# Designing a minibinder for a DUF4174 domain-containing protein

The target is a DUF4174 domain-containing protein from Lentimicrobium.

Target sequence: MKALVFVFLIIFYSGMNGIAQNRIQGWNTEKITSIQVELTSPDSETEIYIFNTKQDIDTIISFLKNIDFRELNGNSIDAEVQKNNWKCKIVFQGQRDQVYLYKKSGCVGKTSFLIDDNVIENFRIMVEELLSKAQ

Starting binder sequence: SDYVEIDVRLSERERARLFRLFQANNSREYMRLLASLRRRAEAASSSSSSSSSSSSSSDSQLYRIRYHRETEALIEAFAAA

Here is the predicted structure of the unmutated complex.
């Protein structure tokens, strides 16, 4: 009977929240051995970053764990807002889900969310800081 | 121990393969692909202008790839093999 109660709680919880707001916080970060980041500028110039040190990986994951992924609430993301803005794709070794960051939205795996306008700019700044530090 | 960067022209197929090998954790083939891209970038930088015309297609674009210097040692090991 405990299995039926557990299944009921899972179904009820999923229906009430409708979000995996901190799905990244549940990731096993010890399995993540490398991160590949693709950043595309508004001018369509693309840079690819490969991070494989523990310090850089932990920094990137910590950033992603602090993003406030909010439910879309039926609203669509305005394509004009995303036009001519930064785009980011993040792929992991040791984690199947990918992360995408745009101006006002992001994806974790197959699920799309709203995010603050400053997230992708702050992510970009953090990436540039990682590259400039001699550690 | 700063990051190294290369500028290399990639087709969409090559870009997709880079990400696919990375996500599949196929380190041997991933590093071999990186080594080939590094050689391509080096060849392009030694040629001042025209070599891209023979390899250019409508779906290729210039990419800047940045990786830690420690990764360069691995790339060299796979390039030698």
């Amino acid at each position: 009977m405990k299995a039926l109660v557990f299944v009921f709680l899972i179904i009820f919880y999923s229906g009430m929240n409708g979000i995996a707001q901190n799905r990244i916080q549940g990731w096993n970060t010890e399995k993540i051995t490398s991160i590949q980041v693709e950043l595309t500028s508004p001018d369509s110039e693309t840079e690819i970053y490969i991070f494989n040190t523990k310090q850089d990986i932990d920094t990137i994951i910590s950033f992603l764990k602090n993003i406030d992924f909010r439910e879309l609430n039926g609203n669509s993301i305005d394509a004009e807002v995303q036009k001519n803005n930064w785009k980011c794709k993040i792929v992991f070794q040791g984690q199947r889900d990918q992360v995408y960051l745009y101006k006002k939205s992001g994806c974790v795996g197959k699920t799309s969310f709203l995010i603050d306008d400053n997230v992708i700019e702050n992510f970009r700044i953090m990436v540039e800081e990682l590259l400039s530090k001699a550690q | 121990s700063d990051y190294v960067e290369i500028d290399v022209r990639l087709s969409e197929r090559e870009r997709a393969r880079l990400f696919r090998l990375f996500q599949a954790n196929n380190s041997r083939e991933y590093m071999r692909l990186l080594a080939s891209l590094r050689r391509r970038a080096e060849a392009a930088s030694s040629s001042s202008s025209s070599s891209s015309s023979s390899s250019s297609s409508s779906d290729s674009q210039l990419y800047r790839i940045r990786y830690h210097r420690e990764t360069e040692a691995l790339i060299e090991a796979f390039a030698a093999a």

All structures and binding effects described here are predicted by computation rather than measured in a laboratory.

## The binder's face against the target's sheet

Does L18E/Y67K damage the starting design's binding to the target? It does; predicted binding suffers badly. Binder L18, in helix 1, grazes target Q36 and I48, while binder Y67, in strand 2, rests against target I50. The mutant cannot be placed reliably on the target. Putting charges beside two isoleucines is a plausible cause, though either mutation could be responsible. The starting sequence remains the working design.

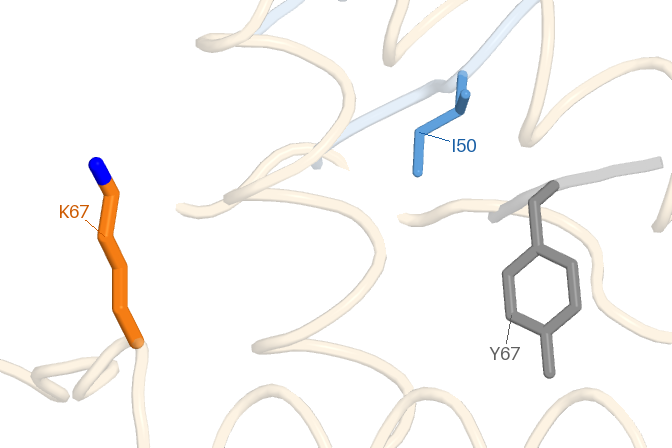
Y67K is laid onto the earlier pose beside target I50, with the old side chain gray, the new one orange and the target blue. Here and below, any dashes link polar atoms that lie close in one sampled model; the description keeps to bonds found in a majority of the models.

Y30R/I65A: keep or toss, binding-wise? Toss; predicted binding worsens greatly. Binder Y30, in helix 2, hydrogen-bonds to target Q36, and binder I65, in strand 2, lies against target I48. Arginine replaces a rigid ring with a flexible, charged chain, and alanine removes most of a hydrophobic side chain. No trustworthy complex emerges to show which matters more.

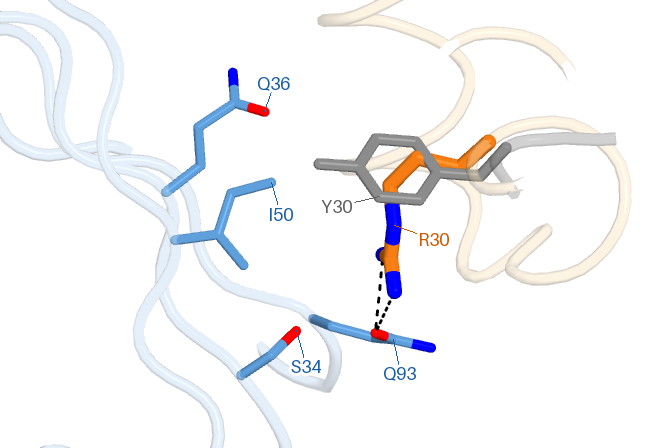
Y30R is shown with target S34, Q36, I50 and Q93.

Does F22W/R64V make the binder stick better? No, it is predicted to bind far worse and is dropped. Binder F22, in helix 1, nestles among target S34, I35, Q36, V91, F92 and Q93. Binder R64, in strand 2, pairs its backbone with target T46 and I48 and leans on target E47. The mutant's placement is uncertain, but tryptophan may be too bulky for its site, and valine lacks the positive charge that suits a neighbouring glutamate.

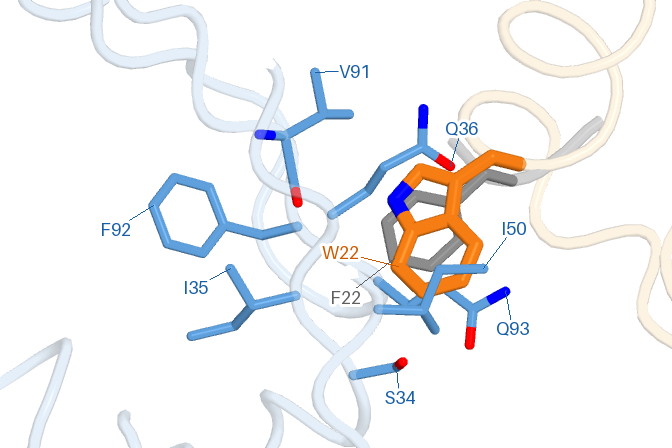
F22W appears among target S34, I35, Q36, V91, F92 and Q93.

Would you expect R15E/L34D/I65F to destabilise the complex? Yes, the modelled complex is severely destabilised, with no dependable arrangement, so the working design stands. Binder R15, in helix 1, forms a salt bridge with target E38, which a glutamate would probably repel. Binder L34, in helix 2, covers target I50, a poor partner for aspartate. Phenylalanine at binder position 65 might also crowd target I48.

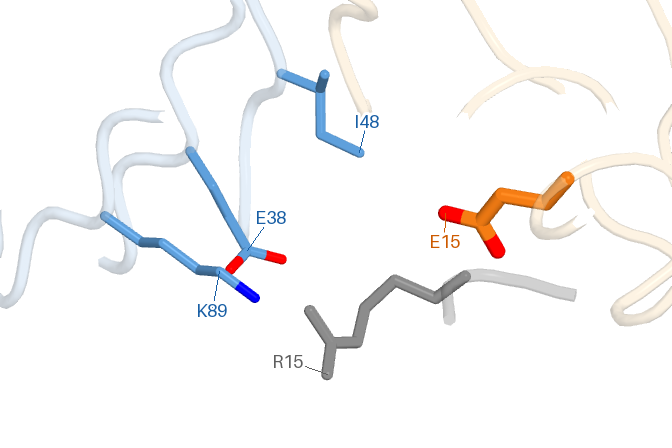
R15E is laid onto the earlier pose near target E38, I48 and K89.

If F19Y/Y63T were adopted, would it be worth keeping? Yes, predicted binding improves, and this becomes the working design. In helix 1, binder Y19 keeps the phenylalanine's contacts with target K89 and V91 but gives up those with Q36 and E38. In strand 2, binder T63 still meets target I48 but no longer T46.

Elsewhere, binder N25 gains contact with target Q93, binder Y30 reaches target I50, and binder H68 hydrogen-bonds to target D56. Binder R15 also escapes the like charge of target K89. The benefit may come from this resettling, or from threonine's preference for strands.

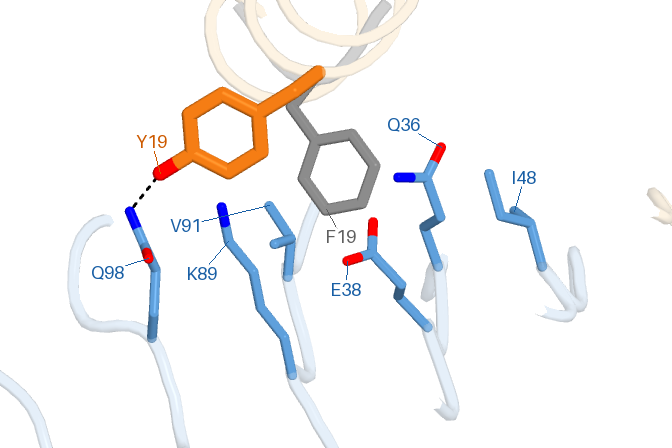
F19Y is shown with target Q36, E38, K89 and V91.

Does Y3F/I65Q/R66K retain less affinity than the working design? Yes, far less is predicted, and it is set aside. Binder Y3, in strand 1, touches target L131. Binder R66, in strand 2, forms salt bridges with target E47 and E128 and lies along target Y49 and L131. The mutant has no reliable placement. I65Q, which puts a polar amide beside target I48, is the least conservative mutation, but the other two cannot be cleared.

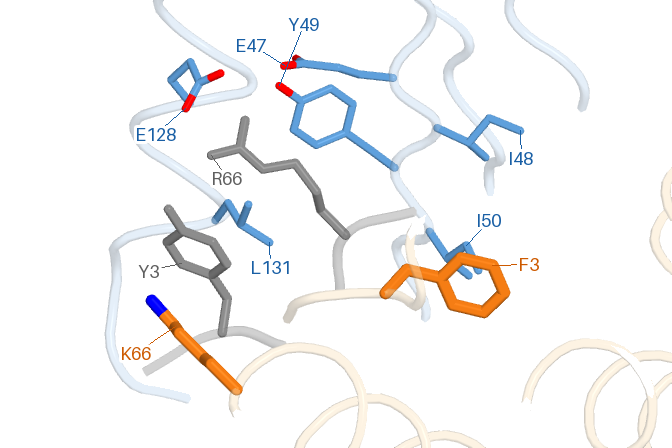
R66K and Y3F are laid onto the earlier pose near target E47, Y49, E128 and L131.

## Binder position 22 and the rim of the interface

Is F22Y/S27N harmful to binding? It is; predicted binding falls steeply, and neither mutation is kept. Binder S27, in helix 2, only brushes target Q93, whereas binder F22 is closely surrounded by target residues. Tyrosine adds just a hydroxyl, but a snug site may not welcome it. With no credible complex to inspect, that remains an inference.

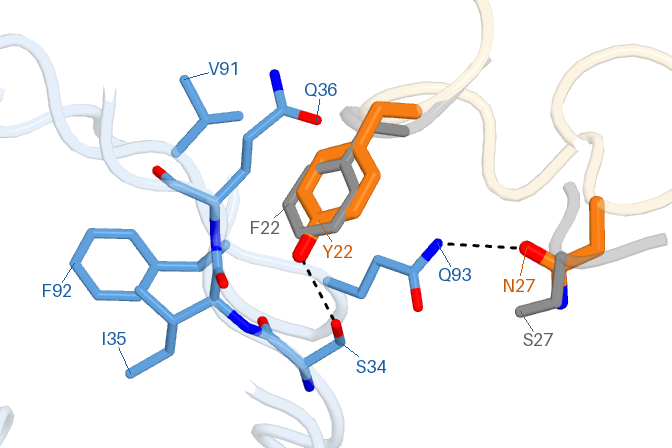
F22Y and S27N appear beside target S34, Q36, V91 and Q93.

Keep or toss F22Q/H68Y? Toss; computed binding is much weaker, and the binder's position is unresolved. Glutamine cannot offer the flat, nonpolar face of binder F22. Binder H68, in strand 2, hydrogen-bonds to target D56 and the backbone of target L130, a geometry that the longer tyrosine is unlikely to copy.

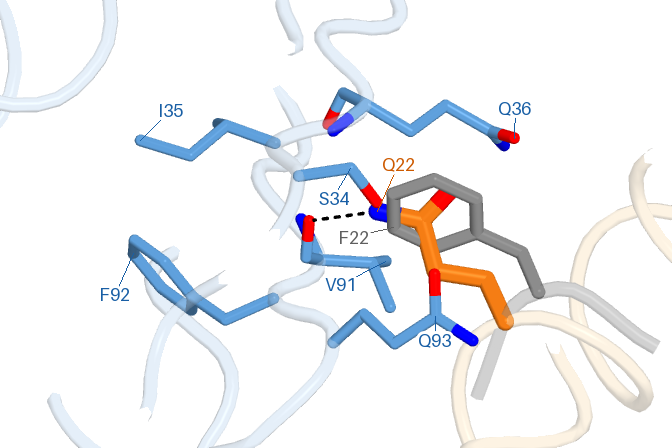
F22Q is shown among target S34, I35, Q36, V91, F92 and Q93.

Does F22H/L74G tighten the binder's hold? No, the predicted hold is far looser, so the working design stays. Histidine preserves a ring at binder position 22, but a smaller, more polar one. Binder L74 only skims target N52, yet glycine there could weaken helix 3 itself. No convincing complex is available to test either explanation.

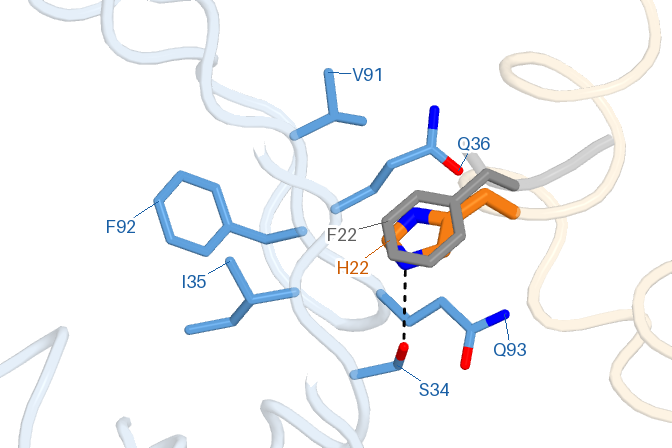
F22H is drawn with target S34, Q36, V91 and Q93.

Would you expect Y3E/F22N/E70D to destabilise the complex? Yes, it is predicted to be less stable and is not adopted. Binder N22 hydrogen-bonds to target S34 but loses the ring's broad packing and the backbone hydrogen bond to target Q93. Binder E3 scarcely reaches target L131, and binder position 70, in helix 3, stays at the fringe of target Q135. Binder L18 gains contact with target Q36, while binder Y30 leaves target I50. The new contacts seem insufficient to replace the aromatic packing.

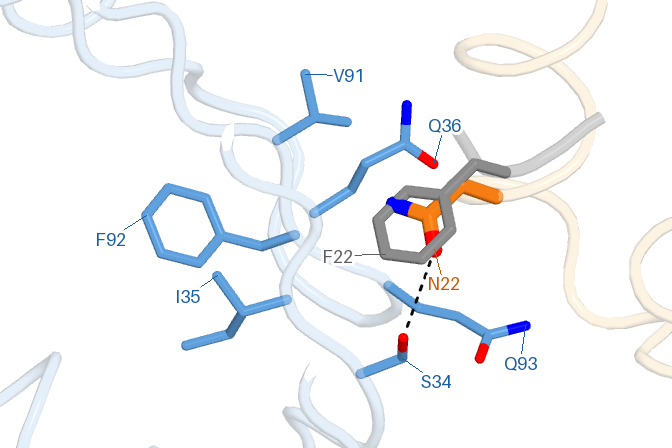
F22N appears with target S34, Q36, V91 and Q93.

Would M31Y/H68W be worth keeping for binding purposes? No, modelled binding declines. Binder M31, in helix 2, has no consistent target partner, and tyrosine there merely grazes target N52. Binder W68 settles against target T53, abandoning histidine's hydrogen bonds to target D56 and L130 and its contacts with target L131 and Q135. Binder N25 also slips off target Q93. The larger rings apparently add too little in return.

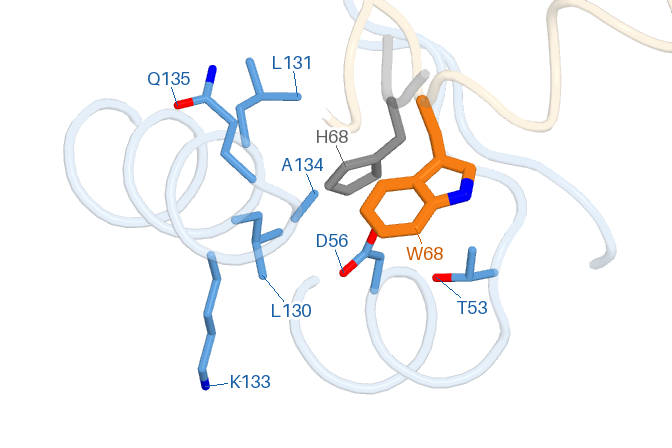
H68W is shown near target T53, D56, L130, L131 and Q135.

## The paired strand and neighbouring helices

Does Q61R/R66Y retain less affinity than the working design? No, it is predicted to hold far more, and it becomes the working design. Binder Y66 keeps the backbone hydrogen bonds to target I48 and I50 and still lies against target Y49 and L131. It gives up arginine's salt bridges to target E47 and E128 and its hydrogen bond to target Y49. Also in strand 2, binder R61 just reaches target S44, where glutamine had no lasting contact.

Binder R64 now forms a salt bridge with target E47, and binder Y3 regains contact with target F51 and a hydrogen bond to target D56. Binder H68 lets go of target D56 and L131, and binder N25 of target Q93. An aromatic ring may suit this largely nonpolar patch better than arginine, although the contribution of Q61R is not separated.

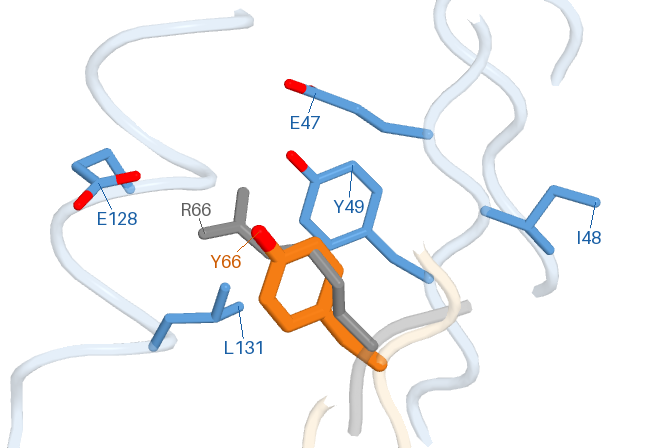
R66Y is drawn with target E47, I48, Y49, E128 and L131.

Does Y3Q/F22D/Y30K damage binding? It does; predicted binding suffers greatly, and the design is discarded. The mutations remove rings from separate parts of the interface: binder Y3 by target F51 and L131, binder F22 by target V91, and binder Y30 by target Q36 and I50. No reliable complex results. Lost packing and the cost of burying an aspartate are both reasonable suspects.

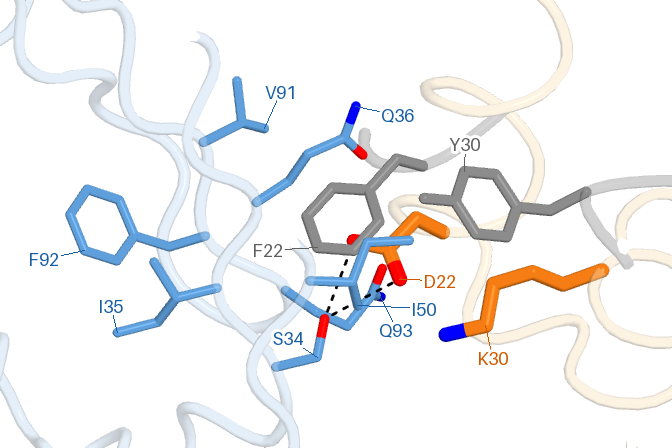
F22D and Y30K appear with target S34, Q36, I50, V91 and Q93.

R15Y/Y30F: keep or toss? Toss; predicted binding worsens. Binder Y15 finds contacts with target T46 and I48 but forfeits the salt bridge to target E38. Binder F30 stays against target I50 but lacks the hydroxyl that bonded to target Q36. Extra nonpolar contact does not appear to repay the combined loss of these polar links.

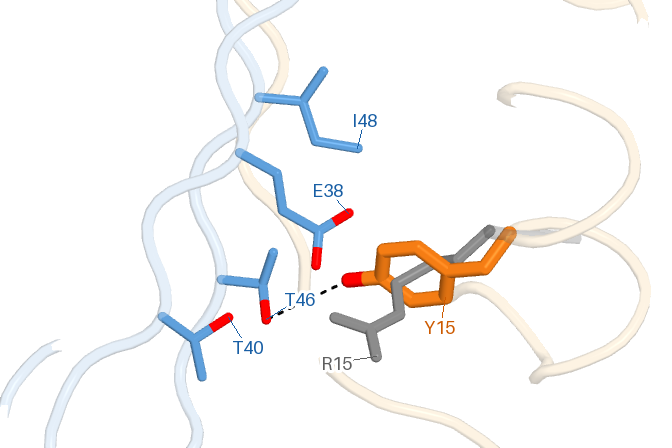
R15Y is shown with target E38, T40, T46 and I48.

Does R15N/F22Y make the binder stick better? No, computed binding is much worse, and the pair is rejected. Binder N15 is short and neutral, so the salt bridge to target E38 disappears. Binder Y22 preserves the ring's packing and adds hydrogen bonds to target S34 and the backbone from S34 to Q36. Those contacts do not explain a decline. The cause may be the missing salt bridge, the cost of stripping water from the hydroxyl, or both.

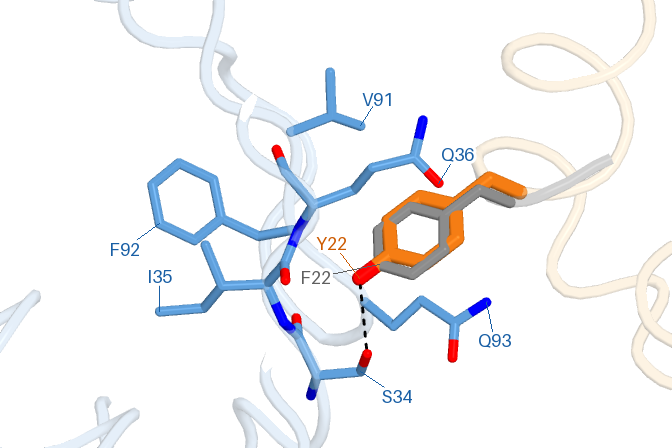
F22Y is drawn among target S34, I35, Q36, V91, F92 and Q93.

Would you expect Y30F/I65A/Y66H to destabilise the complex? Yes, a large loss of stability is predicted, so the working design is unchanged. The mutant's placement is doubtful, but each mutation takes something away. Binder F30 lacks the hydroxyl for target Q36, binder A65 offers little to target I48, and binder H66 presents a smaller, more polar ring to target Y49 and L131.

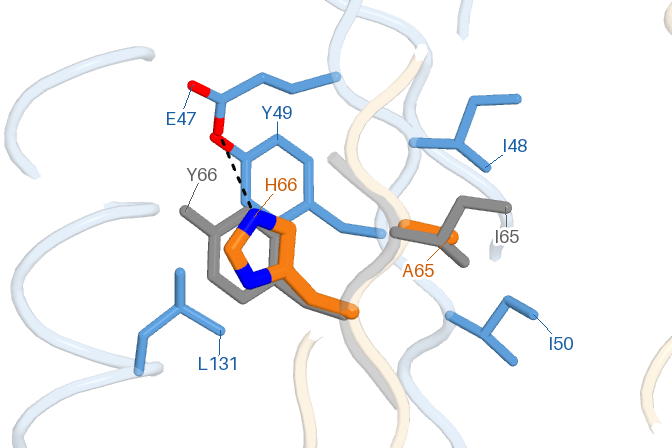
Y66H and I65A appear beside target I48, Y49, I50 and L131.

## Helix 1 and the binder's loops

If D2N/Y19F/Q23E were adopted, would it be worth keeping? Yes, predicted binding improves, and all three mutations enter the working design. Restored binder F19 again touches target Q36 and E38 as well as K89 and V91. Binder E23, in helix 1, stays against target V91 and adds a hydrogen bond to target Q98, whose amide is a natural partner for a carboxylate. Binder N2, in a loop, loses aspartate's hydrogen bond to the backbone of target Q135.

Binder L18 also closes on target I48, and binder Y30 on target Q36. Since both directions of the swap at binder position 19 occur in improved designs, neither ring is shown to be superior.

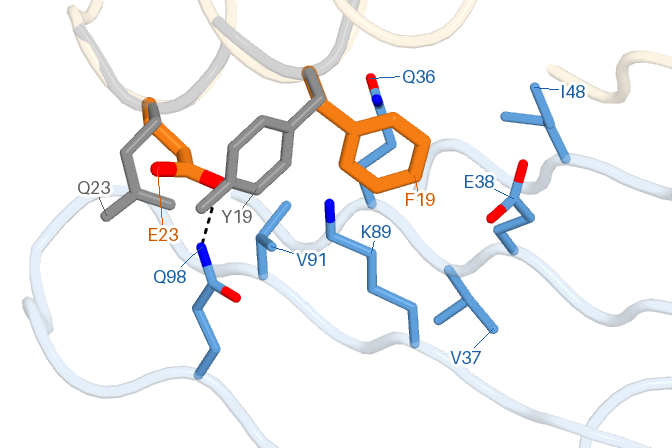
Y19F and Q23E are shown with target Q36, E38, K89, V91 and Q98.

Does N25G/H68N retain less affinity than the working design? No, predicted affinity is about the same, and the working design stays. Glycine at binder loop position 25 loses a hydrogen bond to target Q93. Binder N68 exchanges histidine's contact with target T53 for a hydrogen bond to target N52. The effects may cancel, or both positions may matter little here.

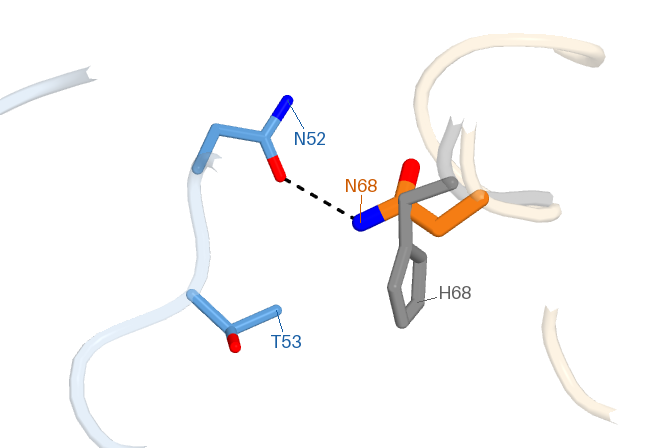
H68N is drawn beside target N52 and T53.

Does Y3E/F19V/Y30K harm binding? It does; predicted binding drops sharply, and the mutations are not kept. Glutamate at binder position 3 could repel target D56, to which the tyrosine hydrogen-bonds. Binder V19 is probably too short to span target Q36, E38, K89 and V91, and binder K30 has no ring to lay against target Q36. Without a dependable complex, these causes remain tentative.

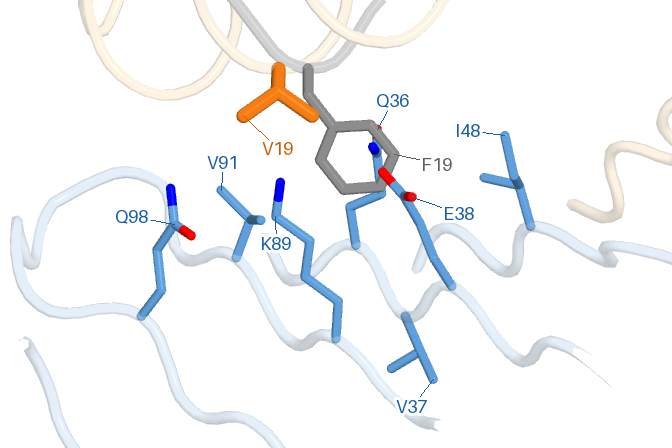
F19V appears with target Q36, E38, K89 and V91.

## The whole interface

The best design carries D2N/Q23E/Q61R/Y63T/R66Y. It is predicted to bind far better than the starting design, and its interface is modelled with confidence.

Final binder sequence: SNYVEIDVRLSERERARLFRLFEANNSREYMRLLASLRRRAEAASSSSSSSSSSSSSSDSRLTRIYYHRETEALIEAFAAA

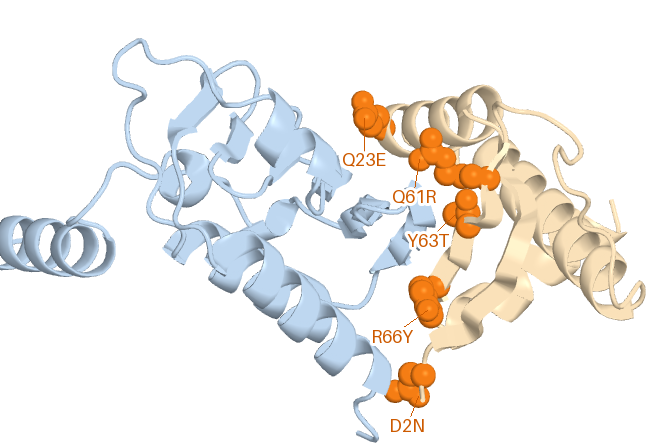
The final complex has the target in pale blue and the binder in pale orange, with side chains that differ from the start as orange spheres.

The predictions favor a binder strand that pairs with the backbone of target T46, I48 and I50 through binder positions 64 and 66. Along it, they favor arginine at 64 for target E47 and tyrosine at 66 for target Y49 and L131, while a small threonine suffices at 63. Hydrophobic binder residues L18, L34, I65 and Y67 cover target I48 and I50.

On helix 1, they favor phenylalanine at 22, between target segments S34–Q36 and V91–Q93, an aromatic ring at 19 over target K89 and V91, arginine at 15 for target E38, and a hydrogen-bond acceptor at 23 for target Q98. Binder Y3 and Y30 combine ring packing with hydrogen bonds to target D56 and Q36, respectively. Binder positions 25 and 68 look more tolerant, at least of small residues.

The predictions argue against replacing binder F22 or I65, putting charges on the nonpolar contacts, or removing the positive charge at binder position 15. Because every mutation comes with others, these are patterns across designs rather than isolated effects.